# Nanobody CDR2 and CDR3 against an ABM domain-containing protein

## The starting design and how it sits

The target is an ABM domain-containing protein from Actinomycetota; the sequence shown may be one domain of it. ABM stands for antibiotic biosynthesis monooxygenase, the family that gives this small fold its name.

Target sequence: MAGFVQIIEMKTSRYDEVDKLTDEWRAQTQGRRATGRAMVTKDRDTPNTYVVVVEFPSHEAAMKNNDLPETAQFAEQMAKLCDAPPTFRNLDLEKVESD

The binder is a nanobody, a single antibody domain that usually contacts its target through three loops, CDR1 to CDR3.

Starting binder sequence: QVQLQESGGGLVQAGGSLRLSCAASGSIKPNLRLGWYRQAPGKQRELVAVIFRDYTYPADSVKGRFTISRDNAKNTVYLQMDSLRPEDTAVYYCNAATPLGFFEQYWGQGTQVTVSS

This is the structural model for those sequences.
């Protein structure tokens, strides 16, 4: 039951390194971080642009990931791999429709 | 709760320099991402510079001219602005945010910088 969605935009020519860094953070924080489905997408029209859609049970659950001791270094290292700091949109889930 | 107070704005001639300061007080969490934004009349607020741990980022429009730094003992972040141009005229805002996701953000009230030709 996802109630909160975060959109993360990254501009990077080094996505494979970002991906590895993310895998390491996920392994280090297993069992302690908020969990949810993540969809990694690459923009078809804008080069080196990735948009990640992450689902969380709630905003509070997602916010607690910043309390994990590994997260500050992860955020720093991710930013260093990008052309500019990643951007974030914090969205409350209003409705889910499916066919 | 974090309070941010900017200082150091003012009127300066093109080519001149200013140093902005932002003092943070209150319940300051470790590892806050600190930054400066600006808003010129009729324009959207835009990012100027970020500092977080060992990471720093100046926006392209100010790269080479503006430098962000901090003094952790004083809970203060600085923006050194050199080679100022009339286009840098704006209200400058200090910002603090949680680094992954910006779930908590704090803003100062802003300080006016005016660059005359």
């Amino acid at each position: 039951m996802a109630g909160f969605v975060q959109i993360i935009e990254m501009k990077t020519s080094r996505y494979d390194e970002v991906d590895k860094l993310t895998d390491e953070w996920r392994a280090q924080t297993q069992g302690r971080r908020a969990t949810g489905r993540a969809m990694v997408t690459k923009d078809r029209d804008t080069p080196n642009t990735y948009v990640v859609v992450v689902e969380f049970p709630s905003h509070e659950a997602a916010m607690k990931n910043n309390d994990l001791p590994e997260t500050a270094q992860f955020a720093e290292q991710m930013a260093k791999l990008c052309d500019a700091p990643p951007t974030f949109r914090n969205l409350d889930l209003e409705k889910v429709e499916s066919d | 709760q974090v309070q941010l107070q900017e200082s150091g704005g003012g009127l300066v001639q093109a080519g001149g320099s200013l140093r902005l300061s932002c003092a943070a007080s209150g319940s300051i969490k470790p590892n806050l991402r600190l930054g400066w934004y600006r808003q010129a009349p009729g324009k959207q607020r835009e990012l100027v510079a970020v500092i977080f741990r060992d990471y720093t980022y100046p926006a392209d429009s100010v790269k080479g001219r503006f430098t962000i730094s901090r003094d952790n003992a004083k809970n203060t972040v600085y923006l050194q602005m050199d080679s100022l141009r009339p286009e840098d005229t704006a209200v400058y805002y200090c910002n603090a945010a949680t680094p992954l996701g910006f779930f908590e953000q704090y803003w100062g009230q802003g300080t006016q910088v005016t660059v005359s030709s």

Residues are numbered sequentially along each chain, not by an antibody scheme. Structures and binding effects alike are computed predictions here; nothing has been measured in a laboratory.

In the starting model, two binder loops do most of the work. CDR2 lies along a target helix and the loop after it. Binder Phe52 and Arg53 rest against target Ala72 and Glu76, and Arg53 also forms a salt bridge with Glu76. The backbone of binder Asp54 hydrogen-bonds to Glu76, although its acidic side chain lies near that residue's like charge. Binder Tyr55 covers target Ala79, Lys80 and Pro85, while Tyr57 covers Ala84 and Pro85.

CDR3 reaches a greasier area. Binder Leu100 touches target Thr71, Phe74 and Phe88, Phe102 touches Phe88, and Phe103 fills a site lined by Phe4, Gln6, His59, Ala62, Met63 and Asn90. The backbones of Leu100 and Gly101 hydrogen-bond to target Asn66 and Asn90. At the edges, binder Asn31 in CDR1 meets Ala72, framework Leu47 meets Pro85, and Glu104 meets Met63.

## The CDR3 tip: Leu100, Gly101 and Phe103

The first step makes Gly101Trp, and predicted affinity is lower, so the starting design remains the current lead. Gly101 has no side chain, and its backbone bonds to target Asn90. Tryptophan bonds through its backbone to Gln6 instead and gains contact with Gln6 and Asn66, but the neighboring Leu100 loses its backbone bond to Asn66. The likely problem is bulk: a large ring is hard to fit where glycine sat.

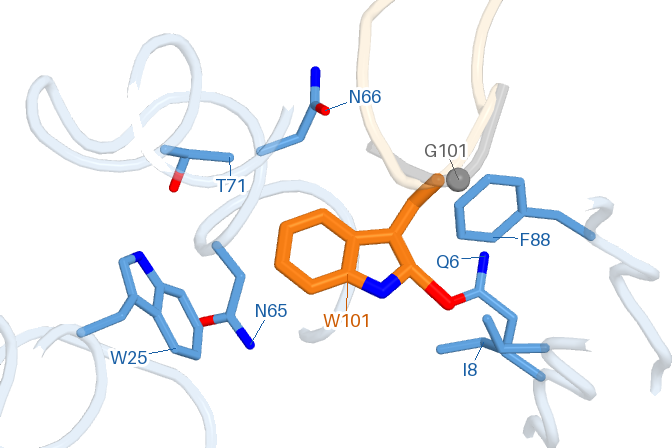
Gly101Trp, with the old side chain in gray, the new one in orange and target residues including Gln6, Asn66 and Phe88 in blue. Here and below, any dashes link polar atoms that lie close in one sampled model; a bond that most other predictions lack is treated as absent in the text.

The next step combines Leu100Gly and Phe103Val. The pair is predicted to bind far more weakly, and neither mutation is kept. In the current lead, Leu100 meets target Thr71, Phe74 and Phe88, and Phe103 fills the site around His59 and Met63. The model cannot place the variant reliably, so there are no new contacts to read. Both mutations remove hydrophobic bulk, which probably leaves this greasy area poorly filled, but the step cannot divide the blame.

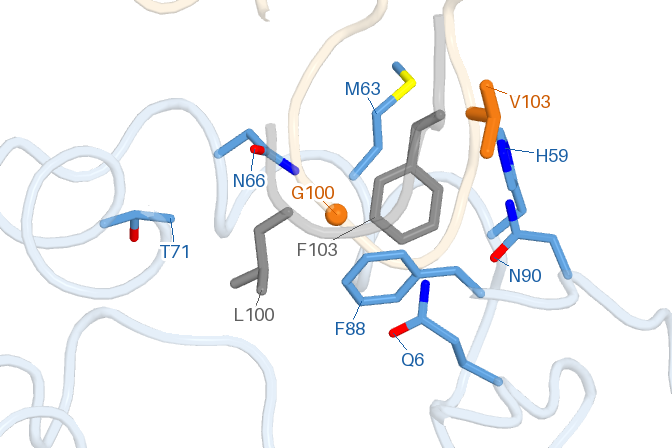
Leu100Gly and Phe103Val, laid onto the earlier design's pose, near target His59, Met63, Asn66 and Phe88.

Asn31Glu and Gly101Arg are then tried together. The modelled interaction gets much weaker, and the current lead stands. Asn31 lies against target Ala72 at the edge of the interface, while Gly101 supplies the backbone bond to Asn90. No trustworthy arrangement emerges for the double variant. Arginine, like tryptophan before it, puts a large side chain in glycine's place, which may contribute; the effect of the new acid at position 31 cannot be separated.

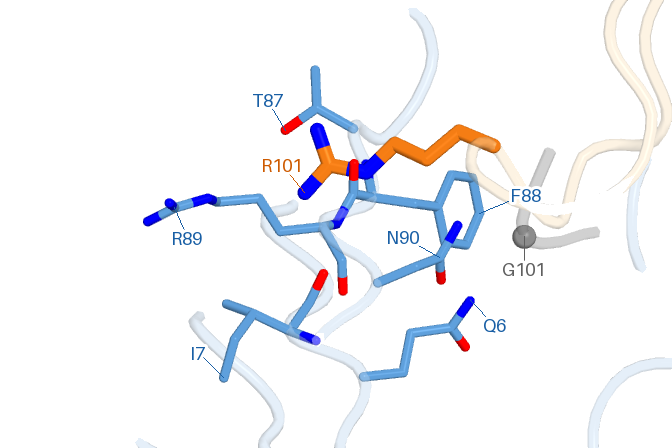
Gly101Arg, laid onto the earlier design's pose, near target Gln6, Phe88 and Asn90.

## Tyr55 in CDR2, with another look at Gly101

Tyr55Lys and Gly101Thr come next, and the combination is computed to be strongly unfavorable. Neither is carried forward. Tyr55 lies over target Ala79, Lys80 and Pro85, and Gly101 keeps its bond to Asn90. The variant's pose is too uncertain to show what replaces them. Lysine does bring a positive charge toward target Lys80, a plausible source of repulsion, but threonine at position 101 changes at the same time.

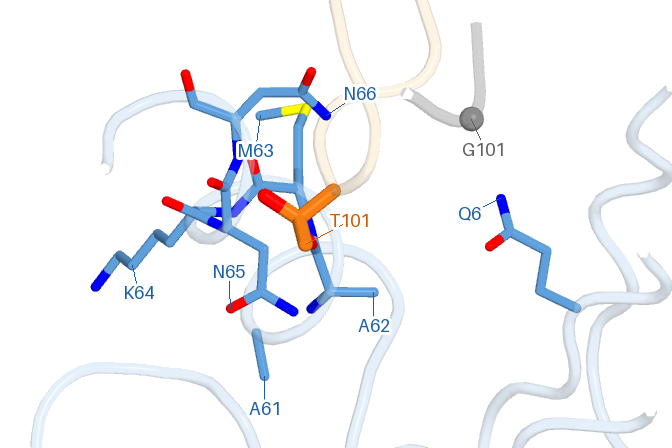
Gly101Thr, laid onto the earlier design's pose, near target Gln6, Met63 and Asn66.

Tyr55Arg tests the CDR2 position by itself. Predicted affinity is much lower, so tyrosine stays. Arginine is long enough to reach across a surface, but it lacks tyrosine's aromatic ring and carries the same charge as target Lys80. Losing the ring's broad cover over Ala79 and Pro85 is the simplest explanation, though the model settles on no clear position for the variant.

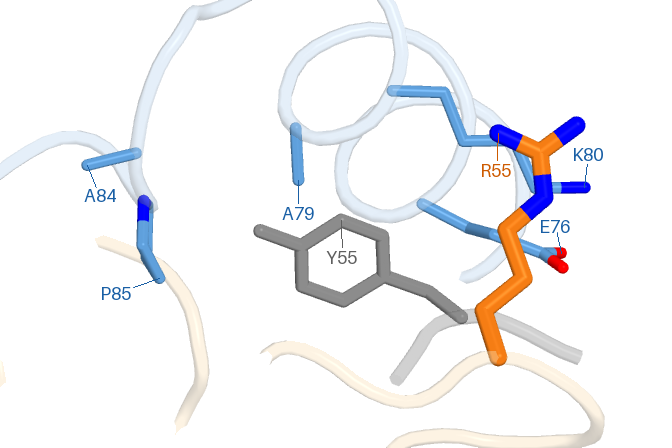
Tyr55Arg, laid onto the earlier design's pose, near target Ala79, Lys80 and Pro85.

## Asp54 and the CDR3 stretch from Leu100 to Phe102

With Asp54Gly and Leu100Pro together, the design is predicted to bind far more weakly, and the current lead is unchanged. Gly54 has no lasting contact with the target, so the backbone bond to Glu76 is gone. Pro100 touches target Asn66, Thr71 and Ala72, but not Phe74 or Phe88. Binder Phe52 also loses Ala72 and Glu76, and Asn31 loses Ala72. New hydrogen bonds from the Arg33 side chain to the backbone of target Pro86, and from the Gly101 backbone to Asn66, do not make up the difference. Lost hydrophobic contact at position 100 probably matters, but the glycine's share is unknown.

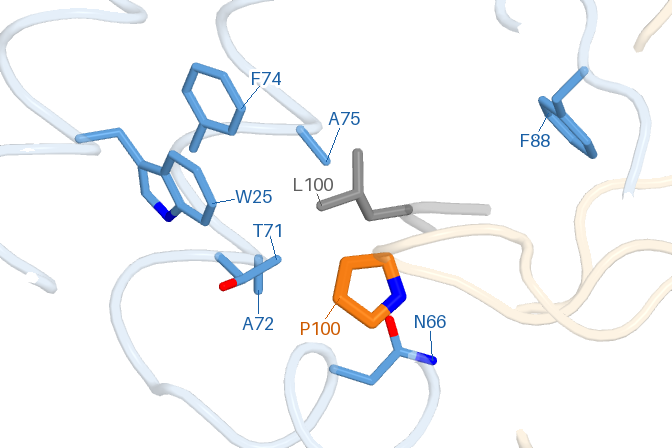
Leu100Pro near target Asn66, Thr71, Phe74 and Phe88.

Phe102Pro is made alone, and predicted affinity is higher. This variant becomes the current lead. Proline still touches target Phe88, as phenylalanine did, while the Gly101 backbone loses its bond to Asn90. Elsewhere, binder Lys29 gains a salt bridge with target Asp67, and Thr98 and Pro99 now touch Asn66. Proline is rigid, so it may hold the loop in a shape that suits these neighbors.

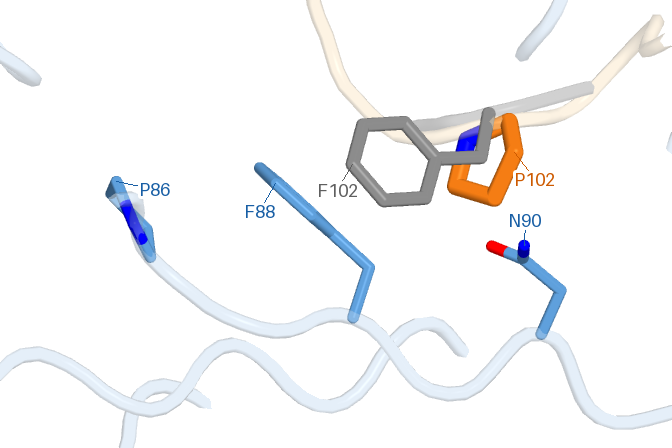
Phe102Pro near target Pro86, Phe88 and Asn90.

## Arg53 and Tyr57 along the helix and loop

Arg53Tyr and Tyr57Asp are made together. The modelled interaction gets far weaker, and both original residues stay. Arg53 touches target Ala72 and Gln73 and pairs its positive charge with Glu76; Tyr57 covers Ala84 and Pro85. With no settled pose, the replacement contacts are unknown. Tyrosine cannot form that salt bridge, a likely cost, while aspartate also gives up an aromatic ring at position 57.

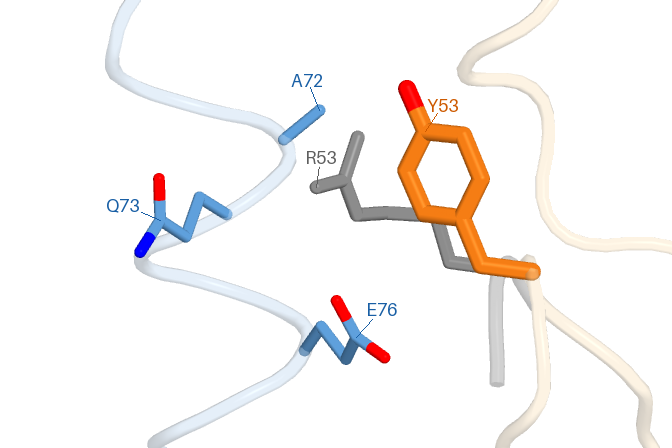
Arg53Tyr, laid onto the earlier design's pose, near target Ala72, Gln73 and Glu76.

The next step joins Lys29Leu, Arg53Tyr and Thr98Val. This triple variant is computed to be highly unfavorable, and the current lead is kept. Two positive side chains disappear: Lys29, which pairs with target Asp67, and Arg53, which pairs with Glu76. Thr98 had been in contact with Asn66. The variant has no dependable model of its own, but losing charge opposite two acidic residues is a reasonable suspect. The three effects cannot be told apart.

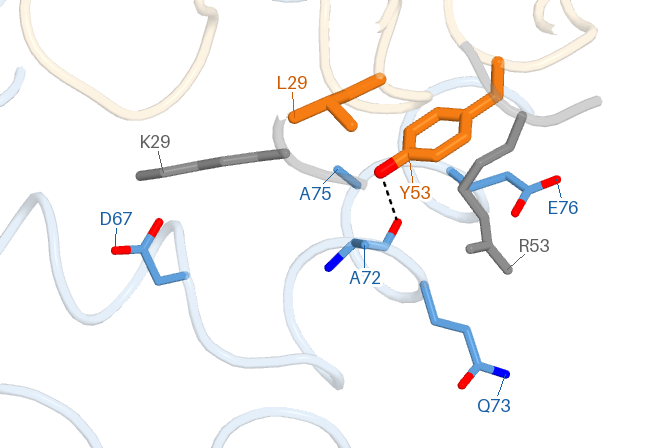
Lys29Leu and Arg53Tyr near target Asp67, Ala72 and Glu76.

Tyr57Ile, Pro99Ser and Pro102Leu follow as another trio. Predicted affinity drops sharply, and none of them is adopted. Before the change, Tyr57 covers target Ala84 and Pro85, Pro99 touches Asn66 and Ala72, and Pro102 touches Phe88. Isoleucine is hydrophobic but not aromatic, while the other two mutations remove prolines from CDR3. The prediction gives no firm binding arrangement, so it does not show which change does the damage.

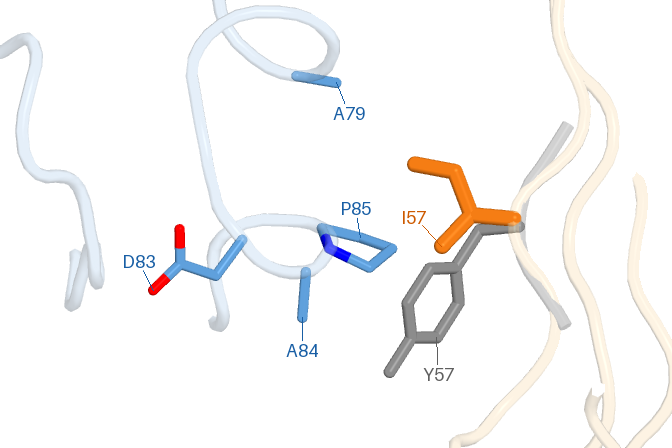
Tyr57Ile, laid onto the earlier design's pose, near target Ala79, Ala84 and Pro85.

## Arg53 and Asp54 opposite Glu76

Arg53Leu isolates the arginine position, and the variant is predicted to bind much more weakly. Arginine remains. This time the contacts are readable: leucine still touches target Ala72 and Glu76, but loses Gln73 and the salt bridge. Leucine has no charge to offer Glu76, which probably accounts for much of the loss.

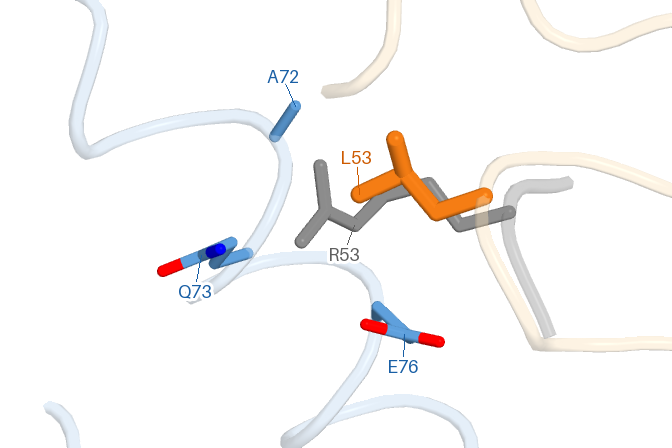
Arg53Leu near target Ala72, Gln73 and Glu76.

Asp54Trp is the next single mutation, and it is computed to be very unfavorable; aspartate stays. Asp54 looks replaceable on paper, since its acidic side chain lies near the like-charged Glu76. Its backbone, however, bonds to that same residue. Tryptophan removes the like charge but adds great bulk, which may not fit so close to the helix. The model offers no reliable pose to confirm this.

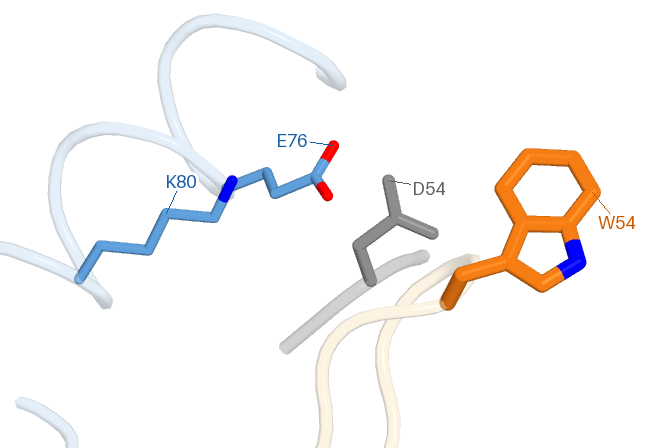
Asp54Trp near target Glu76 and Lys80.

## CDR3 revisited, with Arg53 and Thr56

Arg53Leu, Leu100Thr and Phe103Leu are combined, and the modelled interaction gets weaker. The current lead stays in place. Leu53 keeps its contacts with target Ala72, Gln73 and Glu76 but not the salt bridge. Thr100 gains hydrogen bonds to Gln6 and Asn66, yet loses Trp25, Phe74 and Ala75. Leu103 keeps much of its site, including Met63 and the backbone bond to His59. The lost charge pairing is a likely contributor, but the combination does not isolate it.

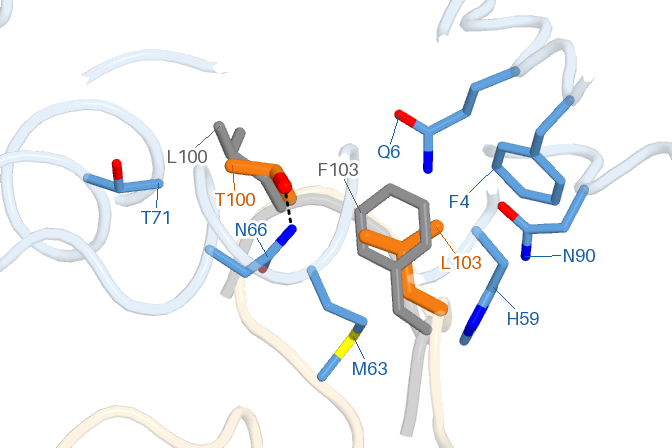
Leu100Thr and Phe103Leu near target Gln6, His59, Met63 and Asn66.

Thr56Ile, Pro102Val and Phe103Leu are then made together, and the trio is predicted to bind more tightly. All three are carried forward in the new current lead. Position 56 has no lasting target contact before or after. Val102 still touches target Phe88, and its backbone now bonds to Asn90. Leu103 keeps Phe4, Ala62, Met63 and the backbone bond to His59, while giving up Gln6 and Asn66. The Gly101 backbone gains a bond to Gln6. Valine and leucine remain hydrophobic, which fits this area, but the gain belongs to the set.

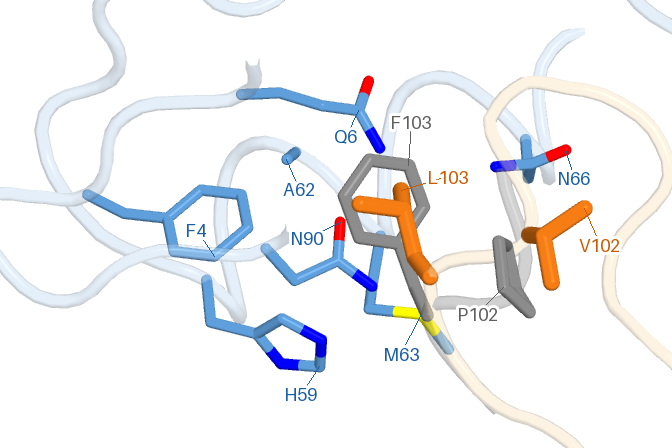
Pro102Val and Phe103Leu near target His59, Met63, Phe88-side neighbor Asn90 and Phe4.

## Tyr55 and Phe52, with Thr98

Tyr55Val is tested alone, and predicted affinity is far lower, so tyrosine is retained again. Valine still touches target Ala79 and Lys80 but no longer reaches Pro85, and nearby Arg53 loses Gln73. Valine is smaller and has no ring, so it probably covers too little of this surface.

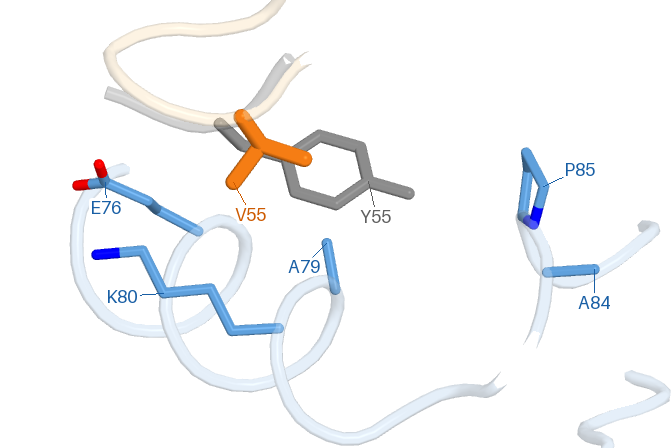
Tyr55Val near target Ala79, Lys80 and Pro85.

Phe52Leu and Thr98Pro arrive as a pair, and the modelled interaction gets stronger. Both enter the current lead. Leu52 keeps target Ala75 and Glu76 but drops Ala72, which Pro99 now touches. Pro98 keeps Met63 and adds Asn66. The salt bridge between Lys29 and Asp67 disappears, so the improvement does not depend on it. Proline may steady this part of CDR3, though the pair is never split.

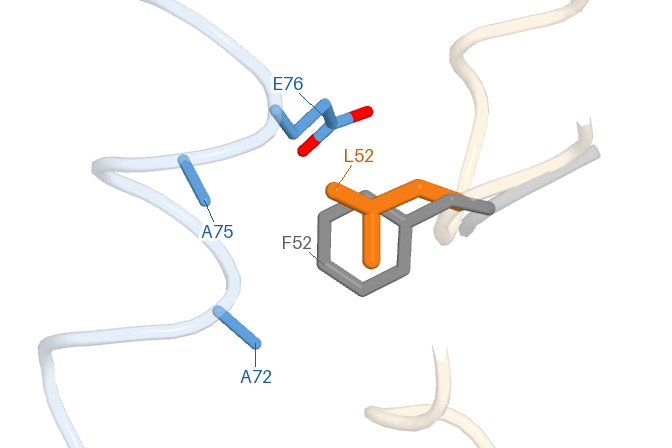
Phe52Leu near target Ala72, Ala75 and Glu76.

## Leu32 in CDR1 and Arg53 once more

Leu32Trp and Arg53Leu form the next pair, and predicted affinity is lower. Neither is kept. Position 32 has no steady target contact with either side chain. Leu53 still touches target Ala72, Gln73 and Glu76, but the salt bridge is gone. Lys29 regains its pairing with Asp67, yet Pro98 loses Met63, Val102 loses Phe88, and the Gly101 backbone loses Gln6. Missing charge at position 53 again offers a plausible reason, with the tryptophan's part unresolved.

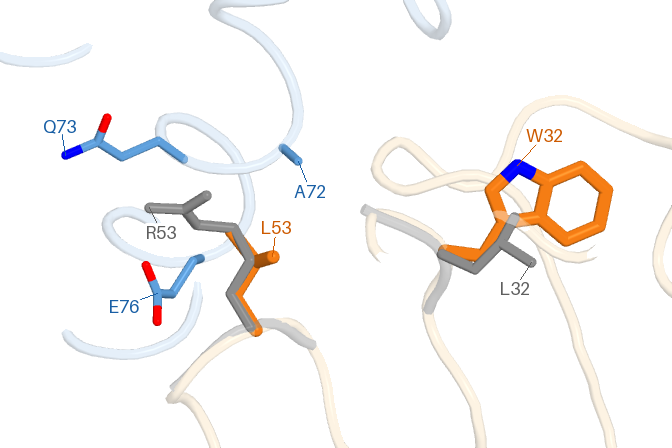
Leu32Trp and Arg53Leu near target Ala72, Gln73 and Glu76.

## The final design and what this target wants

The current lead is therefore the final design. It differs from the starting binder by Phe52Leu, Thr56Ile, Thr98Pro, Phe102Val and Phe103Leu, and its predicted affinity is much higher.

Final binder sequence: QVQLQESGGGLVQAGGSLRLSCAASGSIKPNLRLGWYRQAPGKQRELVAVILRDYIYPADSVKGRFTISRDNAKNTVYLQMDSLRPEDTAVYYCNAAPPLGVLEQYWGQGTQVTVSS

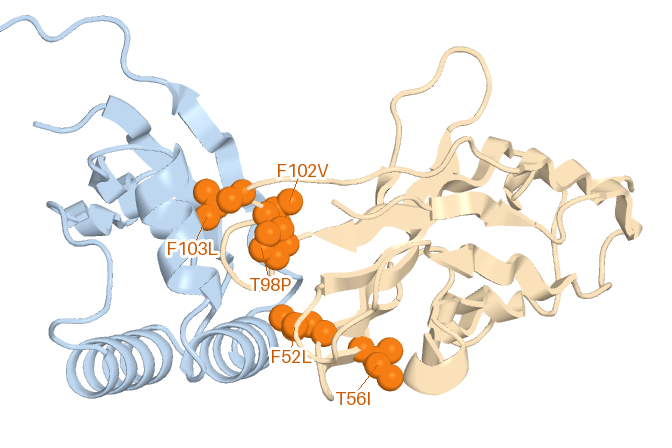
The whole final complex, with the target in pale blue, the binder in pale orange and the side chains that differ from the start as orange spheres.

The predictions favor a binder that holds the helix around target Glu76 with CDR2 while CDR3 fills the hydrophobic area beside it. At position 53, they favor a positive side chain opposite Glu76: leucine alone costs a great deal, and every combination without arginine also does worse. At position 55, they favor tyrosine over Ala79, Lys80 and Pro85; arginine and valine each fail alone, so neither length nor greasiness seems to replace the ring. Tyrosine at position 57 looks worth keeping, but it is tested only in combinations. Asp54 is also best left alone: tryptophan is strongly unfavorable, despite the apparent charge clash it removes.

In CDR3, leucine at position 100 is the safest choice beside Trp25, Thr71 and Phe74, although glycine, proline and threonine are all tried alongside other mutations. Position 101 favors glycine; tryptophan alone is worse, and arginine and threonine appear only in losing pairs. Position 102 has more freedom: proline improves on phenylalanine, and valine belongs to a later gain, both keeping contact with Phe88. Leucine suits position 103 in the final setting, near Phe4, Ala62 and Met63, but its own effect is never isolated. The same doubt applies to leucine at 52, isoleucine at 56 and proline at 98.

The main things to avoid are losing the charge at position 53, losing the ring at position 55, and placing bulk at positions 54 or 101. Contact counting alone is a poor guide, since some favorable steps give up contacts. A useful next comparison would separate the mutations that have only been judged together.